Engineer: The target is a putative pterin-4-alpha-carbinolamine dehydratase from Cyanobacteriota, possibly just one domain: MNCILSVLIIANVAAQGRVDTYPRLVPANQHTIVQAKNSFIRLSPTEVRLRMLNLPNWTTDGNTLFYTRTFEDFVEAINFINSLVEPAEQLNHHPDIRIQYNRVFLELTTHDAQGLTDLDFQLAQKISQLQVSPQSFN

The starting design is a 75-residue minibinder: SKEQVESYAATIKVLIRRIKKYLRQIGEVIESEEVDWDKLRFLLRQLRRHLIVLGEVVALYRRAKRELAAEEAAQ

Backbone model:
Amino acid sequence: MNCILSVLIIANVAAQGRVDTYPRLVPANQHTIVQAKNSFIRLSPTEVRLRMLNLPNWTTDGNTLFYTRTFEDFVEAINFINSLVEPAEQLNHHPDIRIQYNRVFLELTTHDAQGLTDLDFQLAQKISQLQVSPQSFN
Amino acid sequence: SKEQVESYAATIKVLIRRIKKYLRQIGEVIESEEVDWDKLRFLLRQLRRHLIVLGEVVALYRRAKRELAAEEAAQ
């Protein structure tokens, strides 16, 4: 059993059993909070780090979310990419997608905010839930 | 503001609860008959990330408390 599979199983069980959502941090400037629901407000570095706690298989440079996954073969990689369509269209927010045979690379950012917003994290969370094993559908 | 203090306190409570959970899970992995080193590495990474954020939110909480106390004293 490779470490990627073990990590994904642990993360998915935690997300499905009970998802601890952190209360949104109240920034020193109340103006930033008022704008958060429309998903155009750039998140503070601390808020980004807090939100990353719910995305254990993602990384960030503070302005972009990165996700890399290696699949058993090309068919499975393409199936994963196709599964991104529904959540991306529902949010009207789309990742940059790159594929190299059985490896998929995703990048999320909000260009209008010049950084990360709630929308990036909402999409990343939905994408992370797509990693649920077939047993989760019994 | 009072809302900030309450929000930071609630976040600290969630962080502490998750840290306790990871500590319990680490103990279970270590005591198993066959140690899953990949799972241990994952849990230690999650623990470290939560501890870093806890430190940051505690600092924000303490600052918000000082600012609220100063504001109330000025009134």
């Amino acid at each position: 059993m490779n470490c990627i599979l073990s990590v994904l199983i642990i993360a998915n069980v935690a997300a499905q059993g009970r998802v601890d959502t952190y209360p949104r941090l109240v920034p020193a400037n109340q103006h930033t909070i008022v704008q958060a629901k429309n998903s155009f407000i750039r998140l503070s570095p601390t808020e980004v780090r807090l939100r990353m706690l719910n995305l254990p298989n993602w990384t960030t440079d503070g302005n972009t979310l990165f996700y890399t996954r290696t699949f058993e073969d090309f068919v499975e990689a393409i199936n994963f990419i196709n599964s991104l369509v529904e959540p991306a269209e529902q949010l009207n927010h789309h990742p940059d997608i790159r594929i190299q045979y059985n490896r998929v690379f995703l990048e999320l950012t909000t260009h209008d905010a010049q950084g990360l917003t709630d929308l990036d994290f909402q999409l990343a969370q939905k994408i992370s839930q797509l990693q649920v094993s077939p047993q989760s559908f019994n | 503001s009072k809302e900030q203090v309450e929000s930071y306190a609630a976040t600290i409570k969630v962080l502490i609860r998750r840290i306790k959970k990871y500590l319990r899970q680490i103990g279970e992995v270590i005591e198993s008959e066959e140690v899953d080193w990949d799972k241990l590495r994952f849990l230690l990474r999650q623990l470290r990330r939560h501890l870093i954020v806890l430190g940051e939110v505690v600092a924000l909480y303490r600052r918000a408390k000082r600012e609220l106390a100063a504001e109330e004293a000025a009134q």

Where do they meet?

Analyst: Binder helix 1 lies against target loop residues Tyr22 and Leu25. Helix 2 meets the target's helical Arg49, Leu50 and Leu53, and Pro56 in a loop. All structures and effects of sequence changes here are inferred by computation, not measured.

Engineer: Trial 1 is E3H/L15Y, in binder helix 1. Is the target held more firmly?

Analyst: No, less firmly in the prediction. Position 3 has no stable contact either way. Leu15 rests against target Tyr22, whereas Tyr15 meets target Leu53. The binder shifts, gaining a hydrogen bond to target Asn138 but losing other contacts with Tyr22 and Leu25. The larger ring may fit poorly. The start remains our working design.

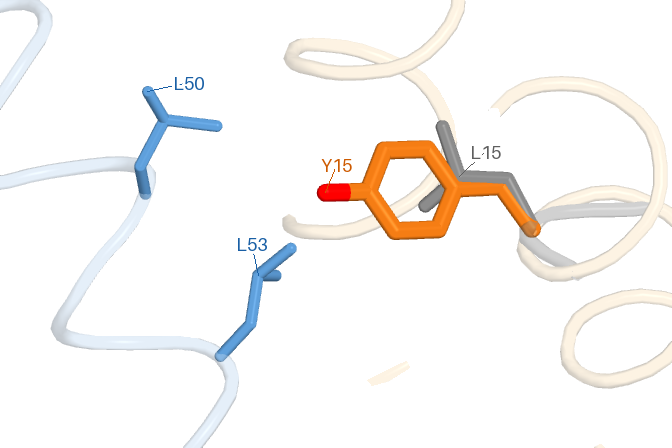
L15Y near target Leu50 and Leu53, with the old side chain gray, the new orange and target residues blue. Dashes in these pictures mark polar contacts in a single prediction; the text follows the consensus of the predictions, so the two can differ.

Engineer: What's the verdict on E3R/V14A?

Analyst: Indifferent: no real predicted change, so neither is kept. Binder Arg3 only grazes target Val26 and Gln30. Ala14 touches target Tyr22 as Val14 does, despite a shift, so valine's extra bulk seems dispensable.

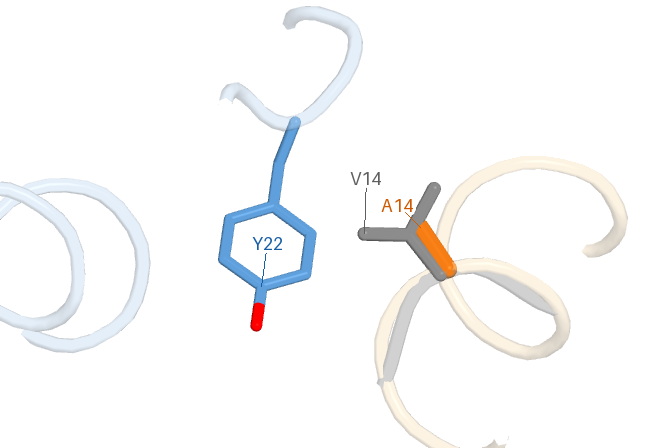
V14A beside target Tyr22.

Engineer: Can I order H50D/V57F, in helix 2, without losing binding?

Analyst: No, predicted binding drops sharply. Binder Asp50 still meets target Leu53, but puts a charge against a hydrophobic side chain, which may be costly. Phe57 reaches target Thr46 and Leu50, where valine has no stable contact. The binder sits differently, and either replacement could be responsible.

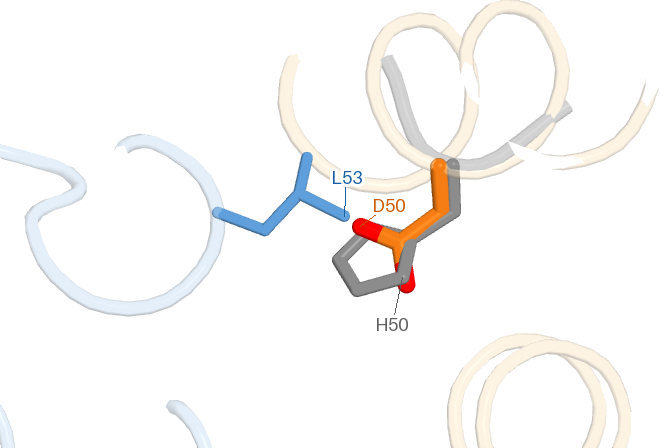
H50D beside target Leu53.

Engineer: Is L15Y/H50W predicted to improve on the working design?

Analyst: No, it is a large step backward, with no reliable placement of the binder. The original Leu15 and His50 lie against target Tyr22 and Leu53, respectively. Two bigger rings may overcrowd that patch.

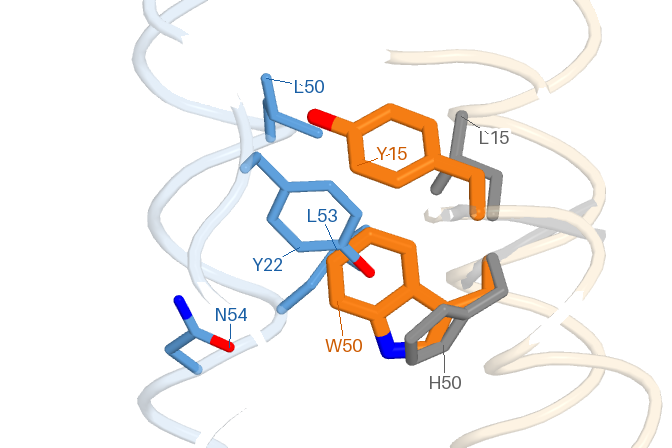
L15Y/H50W laid onto the earlier pose, near target Tyr22, Leu50, Leu53 and Asn54.

Engineer: Is R49T/E56R likely to hurt the interaction?

Analyst: Yes, badly, and the prediction settles on no convincing arrangement. Binder Arg49 only brushes the target around Leu53 and Pro56, but binder Glu56 forms a salt bridge with the target's own Arg49. Reversing that charge plausibly turns attraction into repulsion, though threonine may contribute.

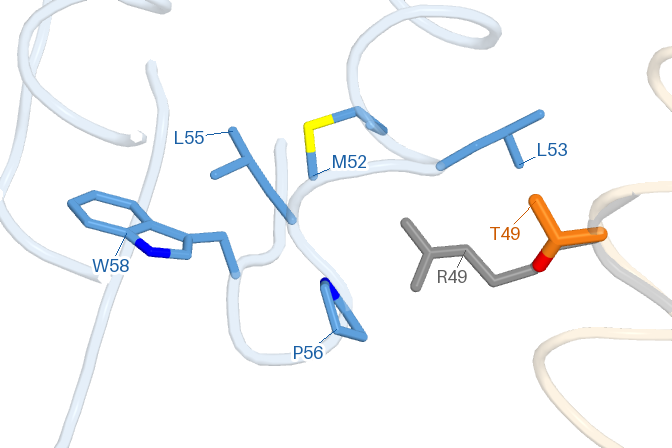
R49T laid onto the earlier pose, near target Met52, Leu53, Leu55, Pro56 and Trp58.

Engineer: After T11I/W37E/E56D, does binding go down?

Analyst: No, predicted binding goes up, and this becomes the working design. Binder Thr11 touches target Tyr22 and Leu50, while the more hydrophobic Ile11 meets target Val7, Leu8 and Ala11. The shorter Asp56 preserves the salt bridge to target Arg49, and position 37 has no stable contact before or after.

As the binder shifts, helix 1 gives up contacts with target Tyr22 and Leu25, while binder Arg45 reaches target Thr59 and Gln46 hydrogen-bonds to target Pro56's backbone. No single replacement can take the credit.

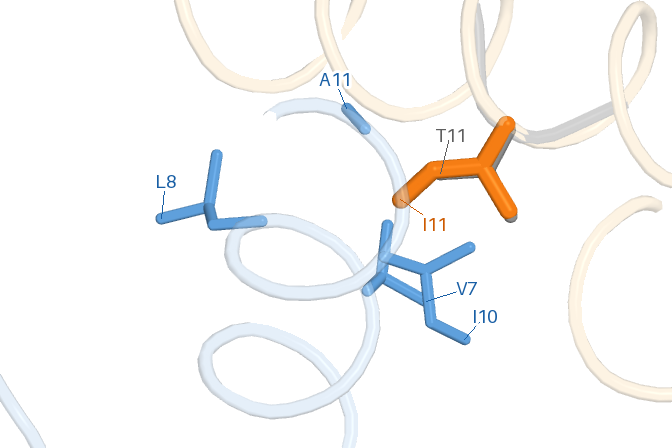
T11I near target Val7, Leu8, Ile10 and Ala11.

Engineer: Does F42K/Q46L hold the target more firmly?

Analyst: No, far less firmly, as modelled. Both binder positions still touch target Pro56, and Lys42 adds a hydrogen bond to target Asn57. But leucine cannot make glutamine's bond to the backbone, lysine lacks a flat ring to lay against proline, and binder Arg45 leaves target Thr59. These losses probably outweigh the gain.

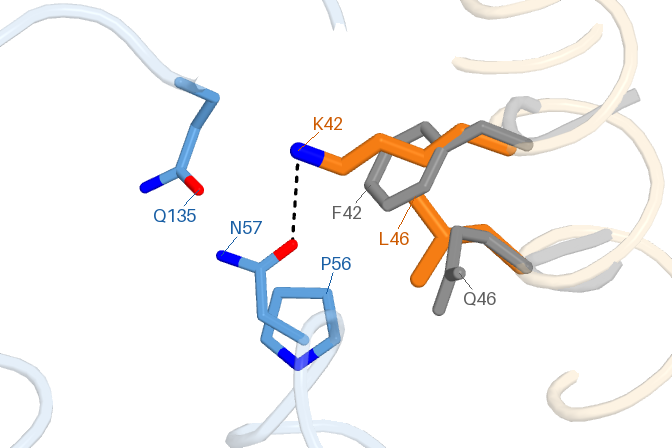
F42K/Q46L near target Pro56, Asn57 and Gln135.

Engineer: What's the verdict on V14E/V58T?

Analyst: Favorable: stronger predicted binding, so both carry forward. Binder Val14 by now touches target Ala14, whereas Glu14 has no stable partner, and neither residue at 58 has one. The binder shifts and its Arg45 loses target Thr59. The contacts don't explain this gain.

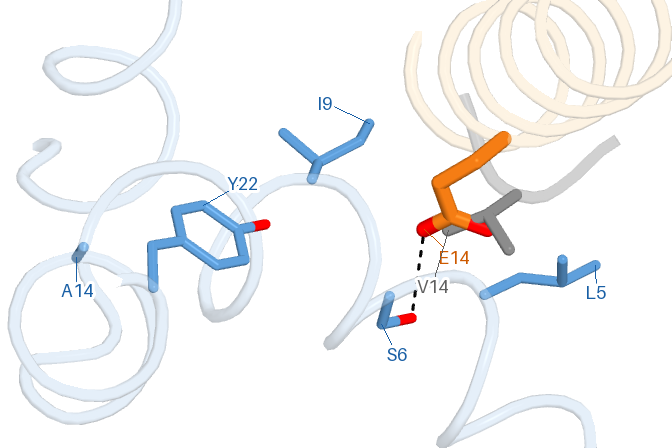
V14E with target Leu5, Ser6, Ile9, Ala14 and Tyr22.

Engineer: Can I order E14K/K21E without losing binding?

Analyst: Yes, predicted binding improves, making this the working design. The binder adopts a different pose. Unlike the glutamate, Lys14 lies against target Asp20 and Tyr22, forms a salt bridge with Asp20 and hydrogen-bonds to target Thr21's backbone. A long chain with a positive tip suits an aromatic ring beside an acid. Binder position 21 has no stable contact either way, though its charge reversal could also matter.

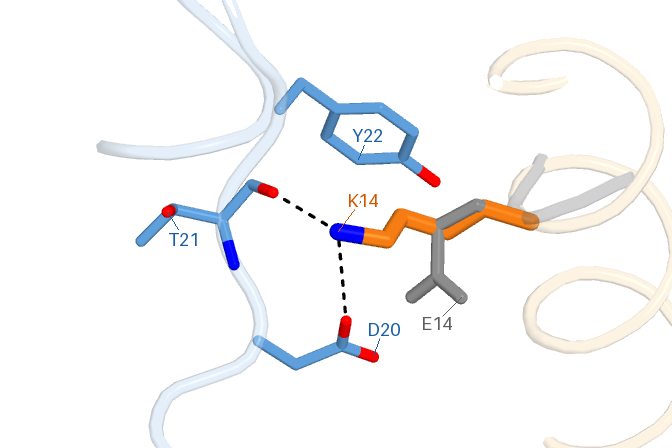
E14K beside target Asp20, Thr21 and Tyr22.

Engineer: Is K39M/R49I/D56W a predicted improvement?

Analyst: No, a major setback, with no dependable pose. Binder Lys39 has no stable contact to lose. Binder Arg49, however, now hydrogen-bonds to target Trp58's backbone, and Asp56 touches target Thr46 and pairs with target Arg49. Isoleucine and tryptophan cannot reproduce that hydrogen bond and salt bridge, which may explain the drop.

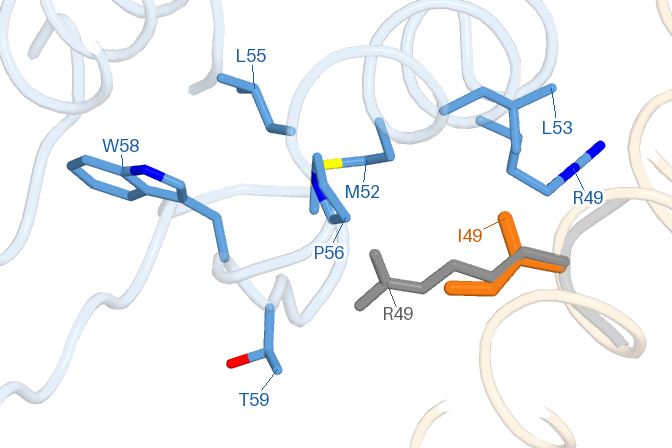
R49I laid onto the earlier pose, near target Arg49, Met52, Leu53, Leu55, Pro56, Trp58 and Thr59.

Engineer: Is K14M/R18W likely to hurt?

Analyst: No, the predicted interaction stays about the same, and the working design stands. Binder Lys14 and Arg18 both form salt bridges with target Asp20. Their replacements lose these but still lie against target Tyr22, and Trp18 also reaches target Val13. Hydrophobic contact may compensate for the lost charge pairs.

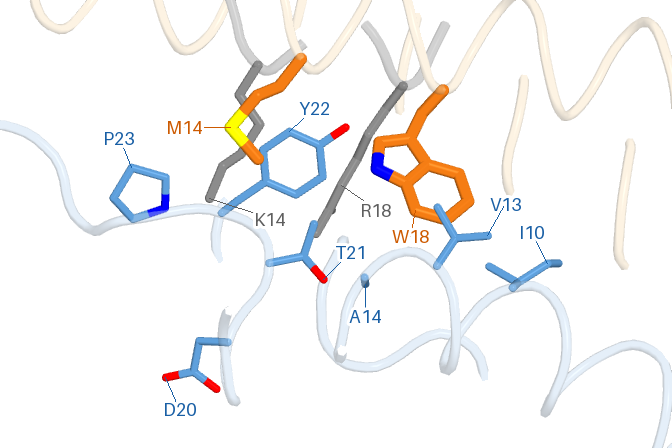
K14M/R18W with target Ile10, Val13, Ala14 and Asp20 through Pro23.

Engineer: After R17Q/V53A, does binding go down?

Analyst: Yes, predicted binding falls. Gln17 loses the arginine's salt bridge to target Asp20. Binder Val53 nestles against target Arg49, Leu50 and Leu53, while alanine only skims Leu53, probably leaving that space underfilled. The shifted binder picks up target Phe137 and Asn138, apparently without making up the loss.

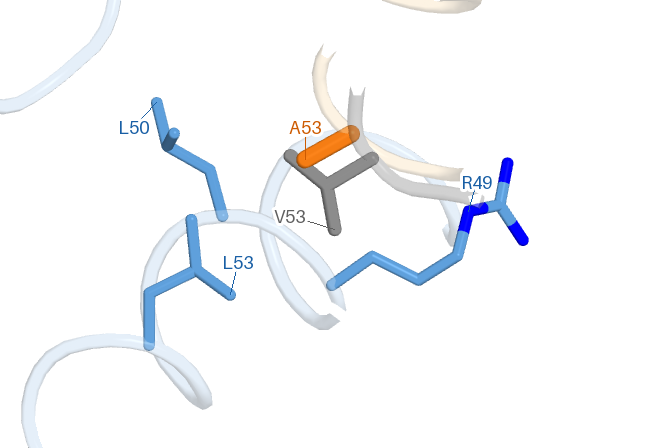
V53A near target Arg49, Leu50 and Leu53.

Engineer: Does R45E/Q46F/V53I hold the target more firmly?

Analyst: No, far less firmly, and the predicted placement is unreliable. Binder Arg45 and Gln46 both hydrogen-bond to target Pro56's backbone. Proline offers only a carbonyl acceptor there, and neither glutamate's nor phenylalanine's side chain can donate to it. Ile53 may also crowd valine's space, but these effects can't be separated.

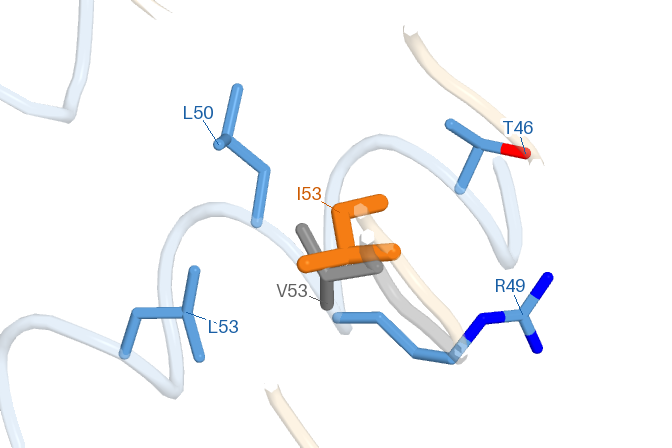
V53I near target Thr46, Arg49, Leu50 and Leu53.

Engineer: What's the verdict on Y8E/D56Q?

Analyst: Unfavorable: much weaker predicted binding, in a different pose. Binder Tyr8 covers target Leu25, whereas Glu8 ends up against target Thr46. Neutral Gln56 keeps a hydrogen bond to target Arg49 but no salt bridge. Losing either the hydrophobic contact or the charge pair could account for this.

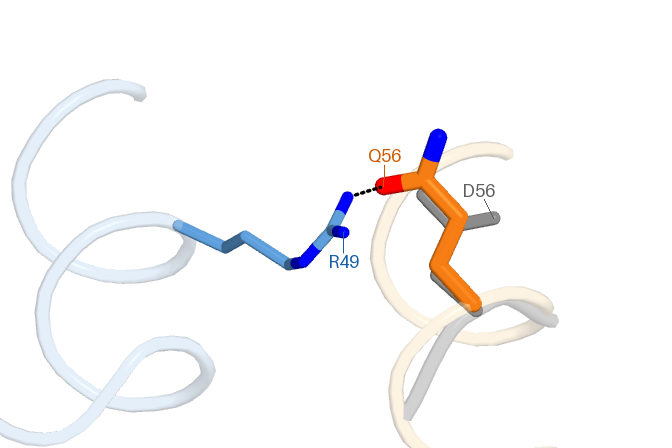
D56Q beside target Arg49.

Engineer: Can I order R17Q/Q25N without losing binding?

Analyst: Yes, predicted binding holds steady, though neither replacement is kept. Binder position 25 has no stable contact either way. Gln17 lets go of target Asp20, and the shift also breaks the salt bridges from binder Lys14 and Arg18 and the hydrogen bond from binder His50 to target Tyr22. Arg18 instead hydrogen-bonds to Tyr22 and target Leu53's backbone. Since R17Q is tolerated here, V53A is the likelier cause of trial 12's loss.

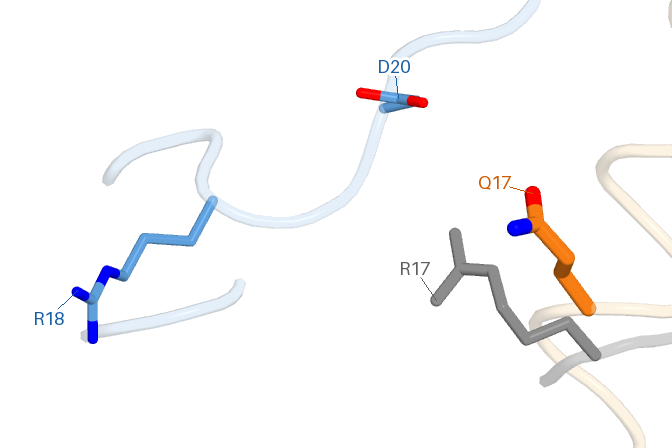
R17Q near target Arg18 and Asp20.

Engineer: Is R18K/R49T a predicted improvement?

Analyst: No, a step backward. Binder Lys18 keeps the salt bridge to target Asp20, but loses arginine's hydrogen bond to that backbone and its contact with target Tyr22. Binder Thr49 only grazes target Leu53, losing the bond to target Trp58's backbone, and Lys14's salt bridge goes too. Charge alone appears insufficient, though either replacement could be the cause.

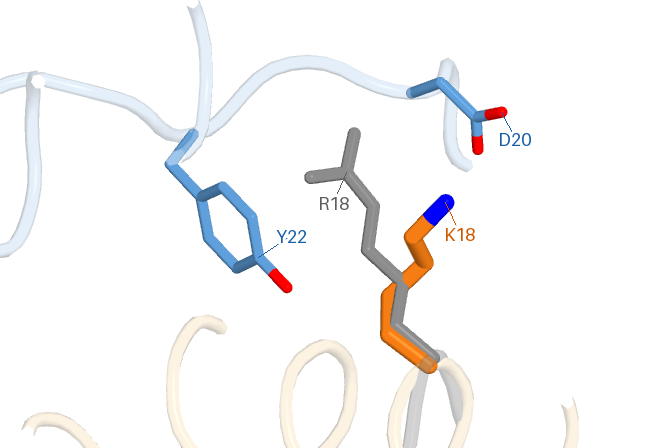
R18K beside target Asp20 and Tyr22.

Engineer: Which design is best overall?

Analyst: The one from trial 9, carrying T11I/V14K/K21E/W37E/E56D/V58T. It has a confidently modelled interface and far better predicted binding than the start: SKEQVESYAAIIKKLIRRIKEYLRQIGEVIESEEVDEDKLRFLLRQLRRHLIVLGDVTALYRRAKRELAAEEAAQ

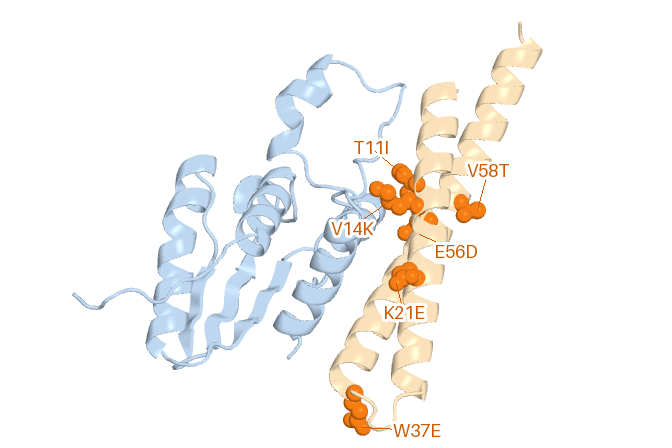
The final complex, with the target pale blue, the binder pale orange and side chains that differ from the start as orange spheres.

Engineer: What does this target want from a binder?

Analyst: On helix 2, the predictions favor an acid at binder position 56 facing target Arg49, valine at 53 against target Leu50 and Leu53, and histidine at 50 beside target Tyr22 and Leu53. They also favor Phe42 against target Pro56, and hydrogen-bond donors, Arg45, Gln46 and Arg49, along the target backbone at Pro56 and Trp58.

On helix 1, they favor Tyr8 on target Leu25, Ile11 against target Tyr22, Pro23 and Leu50, and Leu15 on Tyr22. Lys14 and Arg18 suit the Asp20 and Tyr22 patch, although methionine and tryptophan together do about as well, and the salt bridges there seem replaceable.

The predictions argue against removing the acid at binder position 56, stripping donors from 45, 46 or 49, putting tyrosine at 15, or aspartate or tryptophan at 50, and resizing Val53. Each preference is an inference from replacements made in combination.